# Side-chain changes in an antibody Fv against nucleoid-associated protein UY92_C0014G0096

A glutamate at the end of a helix marks this site on the bacterial nucleoid-associated protein UY92_C0014G0096, drawing contacts from both chains of an antibody Fv. Beside it lie strands rich in threonine and small nonpolar residues. Every structure and binding outcome described here is computed, not measured.

Target sequence: MFNKLKQFKDLRDQAKELQSKLAEETVTVKTAGDKVILTLDGNLTLTALAIDDDLLSPDKKTKLQEAIKEAHADALKKIQRIMAMKMKEMGGLPNIPGLS

Starting Fv: VH: QVQLQQSDAELVKPGASVKISCKASGYTFTDNIMHWAKQKPEQGLEWIGYIIVSVGTTKYNEKFKGKATLTADKSSSTAYMQLNSLTSEDSAVYFCKRNRIGHWGQGTTLTVSS VL: DIQMTQSPASLSVSVGETVTITCRASENIGNELAWYQQKQGKSPQLLVYAADILKDGVPSRFSGSGSGTQYSLKINSLQSEDFGSYYCQHQGIDHYTFGGGTRLEIK

In silico complex, binder last:
Amino acid sequence: MFNKLKQFKDLRDQAKELQSKLAEETVTVKTAGDKVILTLDGNLTLTALAIDDDLLSPDKKTKLQEAIKEAHADALKKIQRIMAMKMKEMGGLPNIPGLS
Amino acid sequence: QVQLQQSDAELVKPGASVKISCKASGYTFTDNIMHWAKQKPEQGLEWIGYIIVSVGTTKYNEKFKGKATLTADKSSSTAYMQLNSLTSEDSAVYFCKRNRIGHWGQGTTLTVSS
Amino acid sequence: DIQMTQSPASLSVSVGETVTITCRASENIGNELAWYQQKQGKSPQLLVYAADILKDGVPSRFSGSGSGTQYSLKINSLQSEDFGSYYCQHQGIDHYTFGGGTRLEIK
Repeated sequence: MFNKLKQFKDLRDQAKELQSKLAEETVTVKTAGDKVILTLDGNLTLTALAIDDDLLSPDKKTKLQEAIKEAHADALKKIQRIMAMKMKEMGGLPNIPGLS
Repeated sequence: QVQLQQSDAELVKPGASVKISCKASGYTFTDNIMHWAKQKPEQGLEWIGYIIVSVGTTKYNEKFKGKATLTADKSSSTAYMQLNSLTSEDSAVYFCKRNRIGHWGQGTTLTVSS
Repeated sequence: DIQMTQSPASLSVSVGETVTITCRASENIGNELAWYQQKQGKSPQLLVYAADILKDGVPSRFSGSGSGTQYSLKINSLQSEDFGSYYCQHQGIDHYTFGGGTRLEIK
């Protein structure tokens, strides 16, 4: 009983600490020949999006949409690496809520 | 161990320029954004702009376009803010800040006096 | 640009009281709002981000709330260390606008 209660508290504290550490981290990615620059933070918030004026016309709409989609996908891959590094700093891989 | 160490206080004459530095340690400087803010005692905090360090792209508050220029030196992990055509209205404490919710520098006091 | 209207500008209260500080945005900001505390001569320190997420290490007597254009910071059972200045900030893509600040003073 006591070991199980302590385990739940430890996992919750580790998850909160991971979330806090990730909130301070960012990744920046570039697509469309550096004409789209996107930054996500470790909690997946979009914190910067720079778009070259060449992509701001109606005939470039599809190119812009695909560039943003690609940048977002690339940023997510890089955040996975940051999450793994922060878990290692905490001495292991906590059971993160929402994995079920 | 994230630290942002800003340059020392400056006393300058009107019309001059100043370059305030913010040296980063304890994180990967190039993966991050550096923000800058101004604080006058009676006017509170104002956001100046940011620089996306990896690519050099900047964004400015319209109020500070032409006044402030943000740069970064990747090799020294140092961000810079240059302030031009100084007047007494530029006398303030200036802060650098890592990312949207990250660490703040200690502040740099700028005094513009004839 | 998005304007942030913070109120009150100052407040004189006693230890143990409950305080609410408000910020109103000129348009919907989608919960992209932070609250800072600043002690005299120090850098601002983050209390709350994303409108209602308490930064790790901040006492639970602090809480953020709101949505759309109206947001609040609540401080329950004020402690002597809570006196100082408080600022809200909209943290958008191209708008990082501070509110005017609230000076919280001991009565």

Numbering is sequential along each chain. Antibody residues are labelled heavy or light, and all others belong to the target. Each mutant is compared with the template, the best design up to that point.

## Heavy Arg98 to Lys and heavy Gly102 to Asn

This mutant is expected to be a much weaker binder. In the template, heavy Arg98 forms a salt bridge with Glu25 and hydrogen-bonds to the backbone of Glu24, which heavy Gly102 grazes. The mutant cannot be placed reliably on the target. Lysine may not reproduce arginine's bonding geometry, or asparagine may crowd CDR-H3.

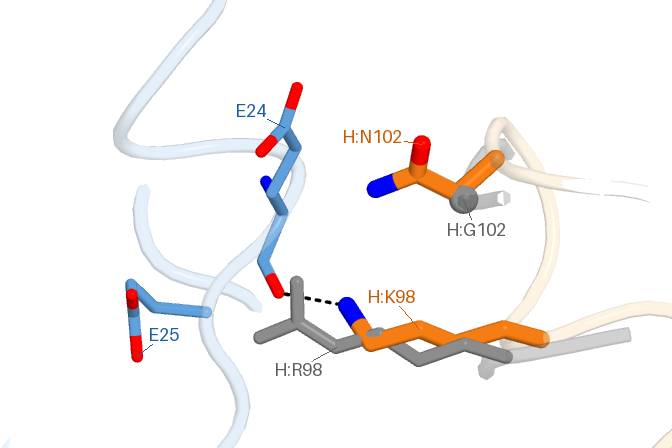
Heavy Arg98 to Lys and Gly102 to Asn near Glu24 and Glu25, with old side chains gray, new ones orange and target residues blue. Each close-up shows one of several predicted models, with close polar atoms joined by dashes; the description keeps to bonds found in a majority of the models.

## Heavy Ser54 to Glu and light Ile93 to Leu

Together these changes are expected to give a stronger binder, which becomes the template. Heavy position 54 trades a faint contact with Thr28 for one with Lys30, whose charge complements glutamate. Light Leu93 rests against Leu46, Thr47 and Ala48, as isoleucine did. Either change could supply the gain.

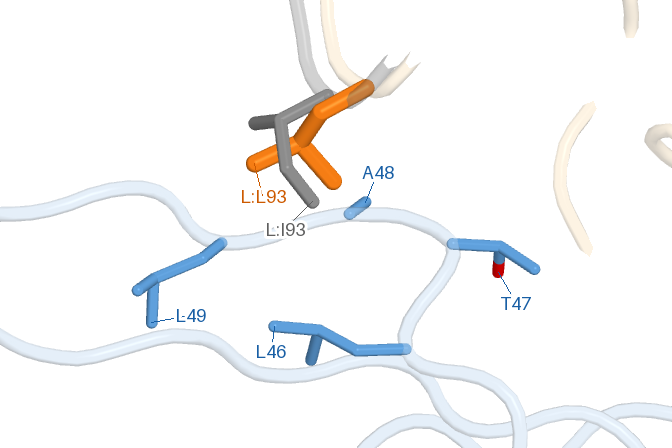
Light Ile93 to Leu with Leu46, Thr47, Ala48 and Leu49.

## Heavy Val55 to Ala

A stronger binder is expected, and the change is kept. Alanine preserves valine's contact with Ile37, while heavy Glu54 settles against Lys30 and heavy Asp31 against Val27. The smaller side chain may let the heavy chain sit closer to this strand, although heavy Arg98 loses its hydrogen bond to the Glu24 backbone.

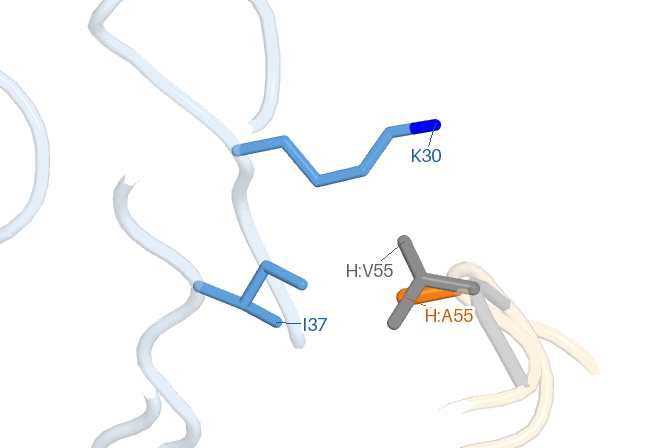
Heavy Val55 to Ala with Lys30 and Ile37.

## Heavy Thr57 to Val and light Gly30 to Asn

This mutant is expected to be a stronger binder, and both changes are carried forward. Heavy position 57 only brushes Ile37 and Ala50 before and after, and light position 30 makes no lasting target contact. Valine's methyl may suit these nonpolar neighbours better than threonine's hydroxyl, but the contacts do not explain the gain.

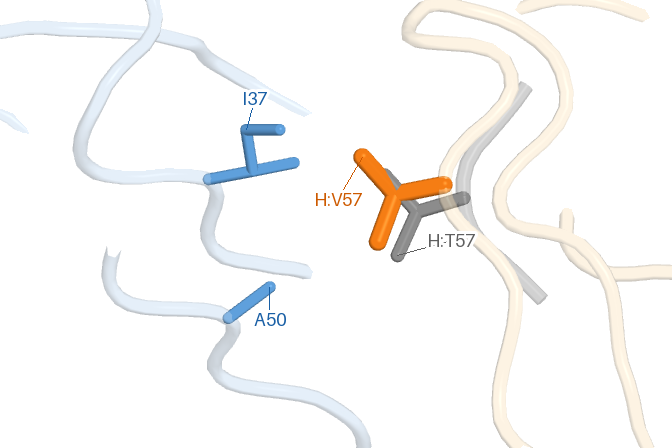
Heavy Thr57 to Val with Ile37 and Ala50.

## Heavy Ile33 to Glu

Glutamate here is expected to make a weaker binder. Isoleucine lies against Thr39, whereas glutamate merely skims Thr26, Thr39, Thr47 and Ala48, none of which offers a countercharge. Heavy Asp31 also loses a backbone hydrogen bond to Thr28, and a new bond from heavy His103 to Glu24 apparently does not compensate.

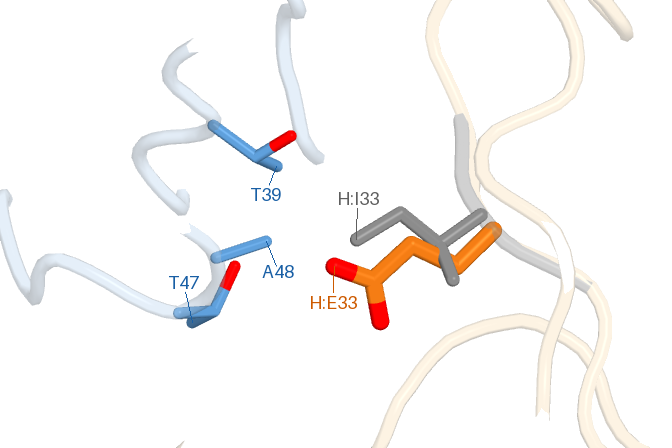
Heavy Ile33 to Glu with Thr39, Thr47 and Ala48.

## Heavy Ile33 to Leu

The mutant is expected to be a comparable binder, so the template stands. Leucine retains the Thr39 contact and reaches Thr47 and Ala48, and heavy Tyr50 also meets Ala48. Either aliphatic side chain seems adequate, with no evident benefit from the added contacts.

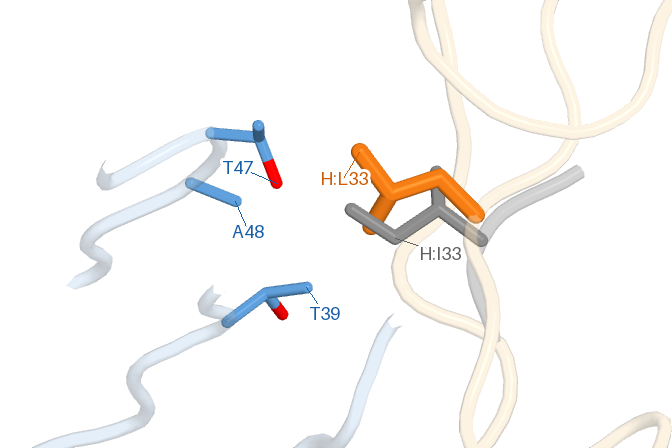
Heavy Ile33 to Leu with Thr39, Thr47 and Ala48.

## Heavy Ile33 to Arg and light Tyr96 to Ile

A far weaker binder is expected from this pair. In the template, heavy Ile33 covers Thr39 and light Tyr96 lightly touches Thr47; the mutant has no dependable modelled arrangement. A long, charged arginine plausibly fits this uncharged patch poorly, echoing glutamate, but losing the tyrosine may also contribute.

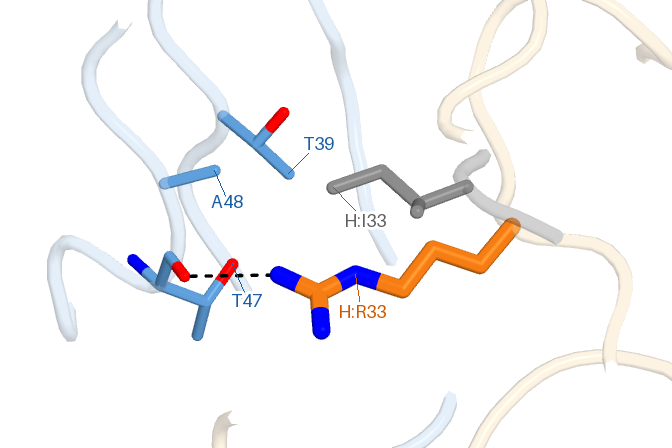
Heavy Ile33 to Arg with Thr39, Thr47 and Ala48.

## Heavy Val57 to Thr and heavy Ile101 to Val

This mutant is expected to bind about as well as the template and is not adopted. Restored heavy Thr57 stays at the fringe of Ile37 and Ala50, and heavy Val101 contacts Ala23 as isoleucine does. Both changes may be neutral, or their effects may cancel.

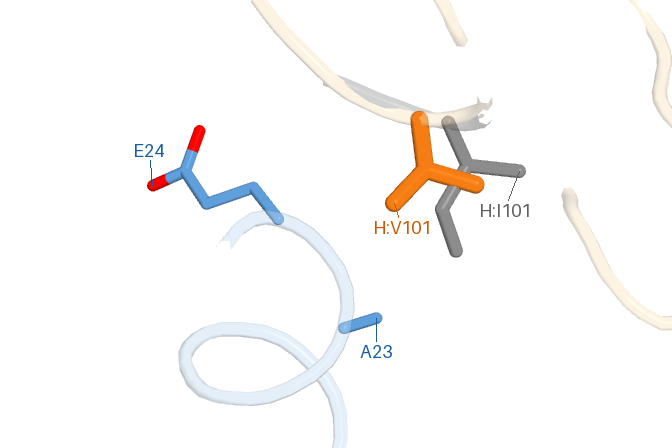
Heavy Ile101 to Val with Ala23 and Glu24.

## Light Tyr49 to Phe

An equivalent binder is expected, and tyrosine stays. Phenylalanine keeps the contact with Ala23 and adds Ser20, suggesting that the hydroxyl is dispensable. Elsewhere, heavy Ile101 gains contact with Glu24, while heavy Arg100 loses its salt bridge to Asp41.

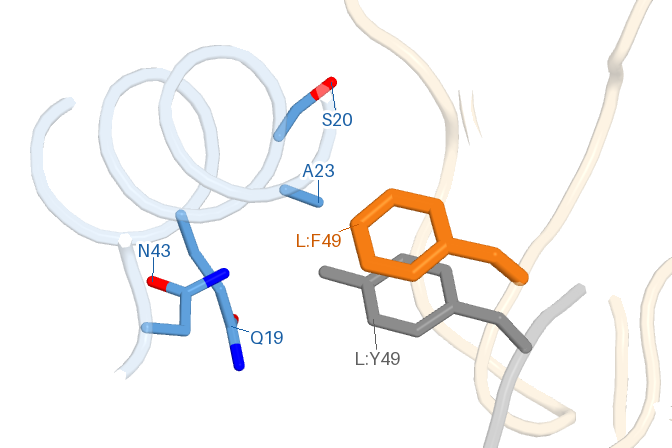
Light Tyr49 to Phe with Gln19, Ser20, Ala23 and Asn43.

## Heavy Ile101 to Ala

This change is expected to yield a stronger binder and enters the template. Alanine still contacts Ala23, and the gain comes despite loss of the salt bridge between heavy Arg100 and Asp41. A lone methyl may let the helix approach more closely than a branched side chain allows, though the contacts do not establish this.

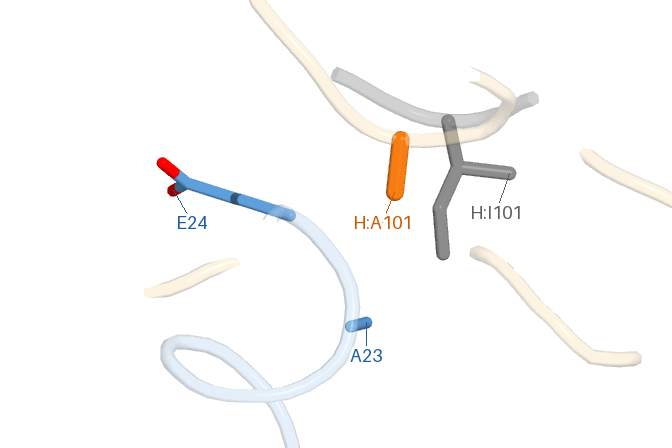
Heavy Ile101 to Ala with Ala23 and Glu24.

## Heavy Ile33 to Leu and light Ile53 to Lys

The pair is expected to give a binder of similar strength and is set aside. Heavy Leu33 adds Ala48 to the Thr39 contact, and light Lys53 lies along Gln19 as isoleucine does. Light Tyr49 gains contact with Gln19 and light Lys55 hydrogen-bonds to Ser20, without apparent benefit.

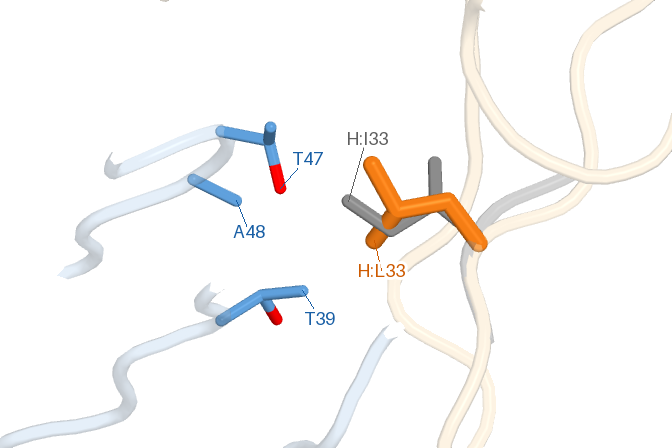
Heavy Ile33 to Leu with Thr39, Thr47 and Ala48.

## Light Tyr49 to Ser

Serine is expected to give a comparable binder, leaving the template unchanged. Tyrosine now covers Ser20 and Ala23 and hydrogen-bonds to Asn43 and the Gln19 backbone, whereas serine only grazes Ala23. These tyrosine contacts therefore seem to contribute little overall.

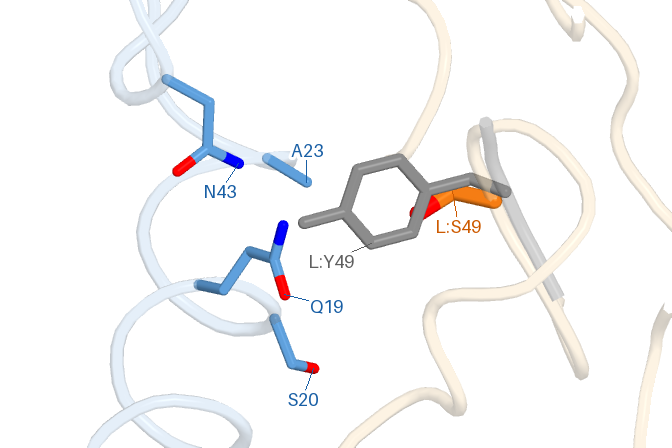
Light Tyr49 to Ser with Gln19, Ser20, Ala23 and Asn43.

## Heavy Asp31 to Ser and heavy Arg98 to Trp

This mutant is expected to be a much weaker binder. Heavy Ser31 keeps aspartate's backbone hydrogen bond to Thr26 but loses the one to Thr28, the Val27 contact and the Lys78 salt bridge. Heavy Trp98 hydrogen-bonds to the Glu24 backbone but cannot replace arginine's salt bridge with Glu25. Heavy Glu54 also parts from Lys30, and heavy Ile52 moves from Ile37 to Thr28. The losses are widespread and cannot be assigned to either change alone.

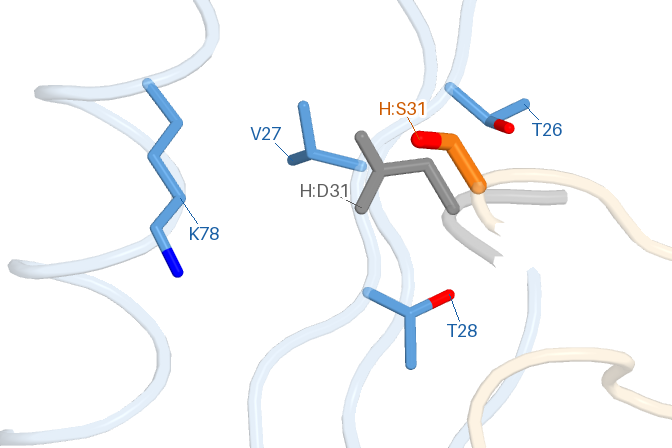
Heavy Asp31 to Ser with Thr26, Val27, Thr28 and Lys78.

## Heavy Ile52 to Tyr

Tyrosine is expected to make a far weaker binder. Isoleucine nestles against Ile37 and Ala48, but the mutant finds no trustworthy position on the target. The larger, rigid ring is probably too bulky for this space on the strands.

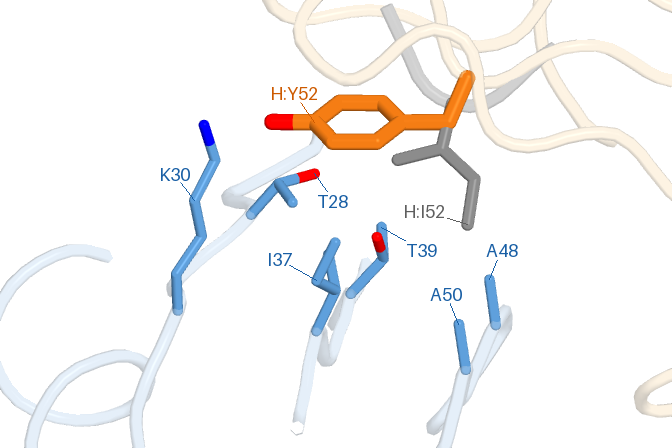
Heavy Ile52 to Tyr with Thr28, Lys30, Ile37, Thr39, Ala48 and Ala50.

## Heavy Asp31 to Gln and light Tyr49 to Leu

A binder on a par with the template is expected, so neither change is kept. Heavy Gln31 preserves the backbone bonds to Thr26 and Thr28 and the Val27 contact, and exchanges the Lys78 salt bridge for another bond to the Thr28 backbone. Light Leu49, like serine, gives up tyrosine's contacts except for a slight one with Ala23. Backbone pairing at heavy position 31 appears to matter more than charge.

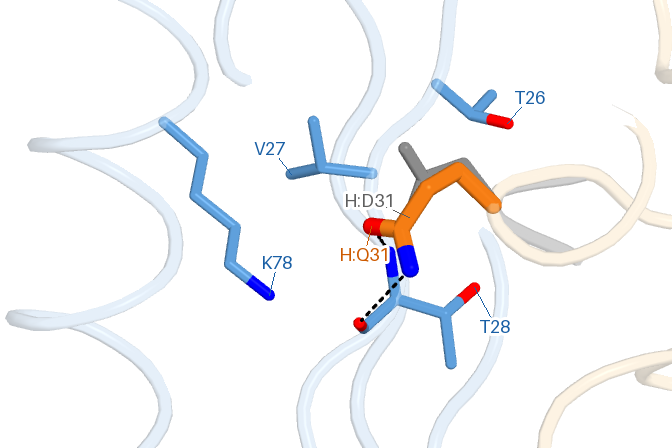
Heavy Asp31 to Gln with Thr26, Val27, Thr28 and Lys78.

## The resulting design and the preferences of the site

The best design carries heavy Ser54 to Glu, Val55 to Ala, Thr57 to Val and Ile101 to Ala, with light Gly30 to Asn and Ile93 to Leu. It is expected to be a much stronger binder than the starting Fv, and its interface is modelled with confidence.

Final Fv: VH: QVQLQQSDAELVKPGASVKISCKASGYTFTDNIMHWAKQKPEQGLEWIGYIIVEAGVTKYNEKFKGKATLTADKSSSTAYMQLNSLTSEDSAVYFCKRNRAGHWGQGTTLTVSS VL: DIQMTQSPASLSVSVGETVTITCRASENINNELAWYQQKQGKSPQLLVYAADILKDGVPSRFSGSGSGTQYSLKINSLQSEDFGSYYCQHQGLDHYTFGGGTRLEIK

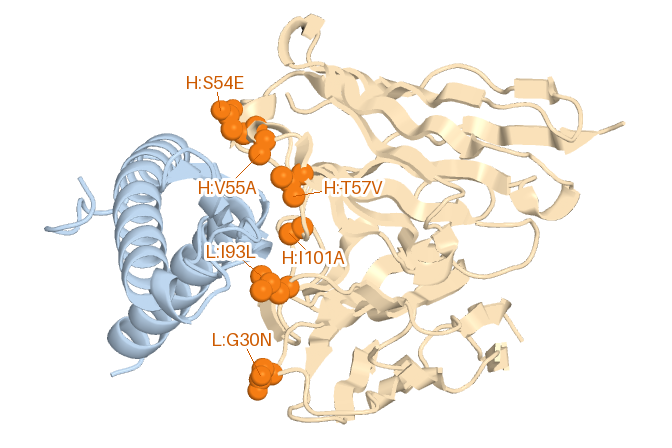
The final complex, with the target pale blue, the Fv pale orange and side chains that differ from the start as orange spheres.

The predictions favor compact, nonpolar side chains against the strands: isoleucine or leucine at heavy 33 over Thr39, isoleucine at heavy 52, and leucine at light 93, although that change is never isolated. Alanine is preferred at heavy 55, facing Ile37, and at heavy 101, facing Ala23.

Polar contacts frame this core. Heavy Asn99 and the backbone of heavy 31 hydrogen-bond along the stretch from Glu24 to Thr28, while heavy Glu54 pairs with Lys30, heavy Arg98 with Glu25 and light Lys55 with Glu24. Light 49 tolerates aromatic, aliphatic and small polar residues. The predictions argue against charge at heavy 33, a bulky ring at heavy 52 and, more tentatively, replacing heavy Arg98, which is only ever changed alongside another residue.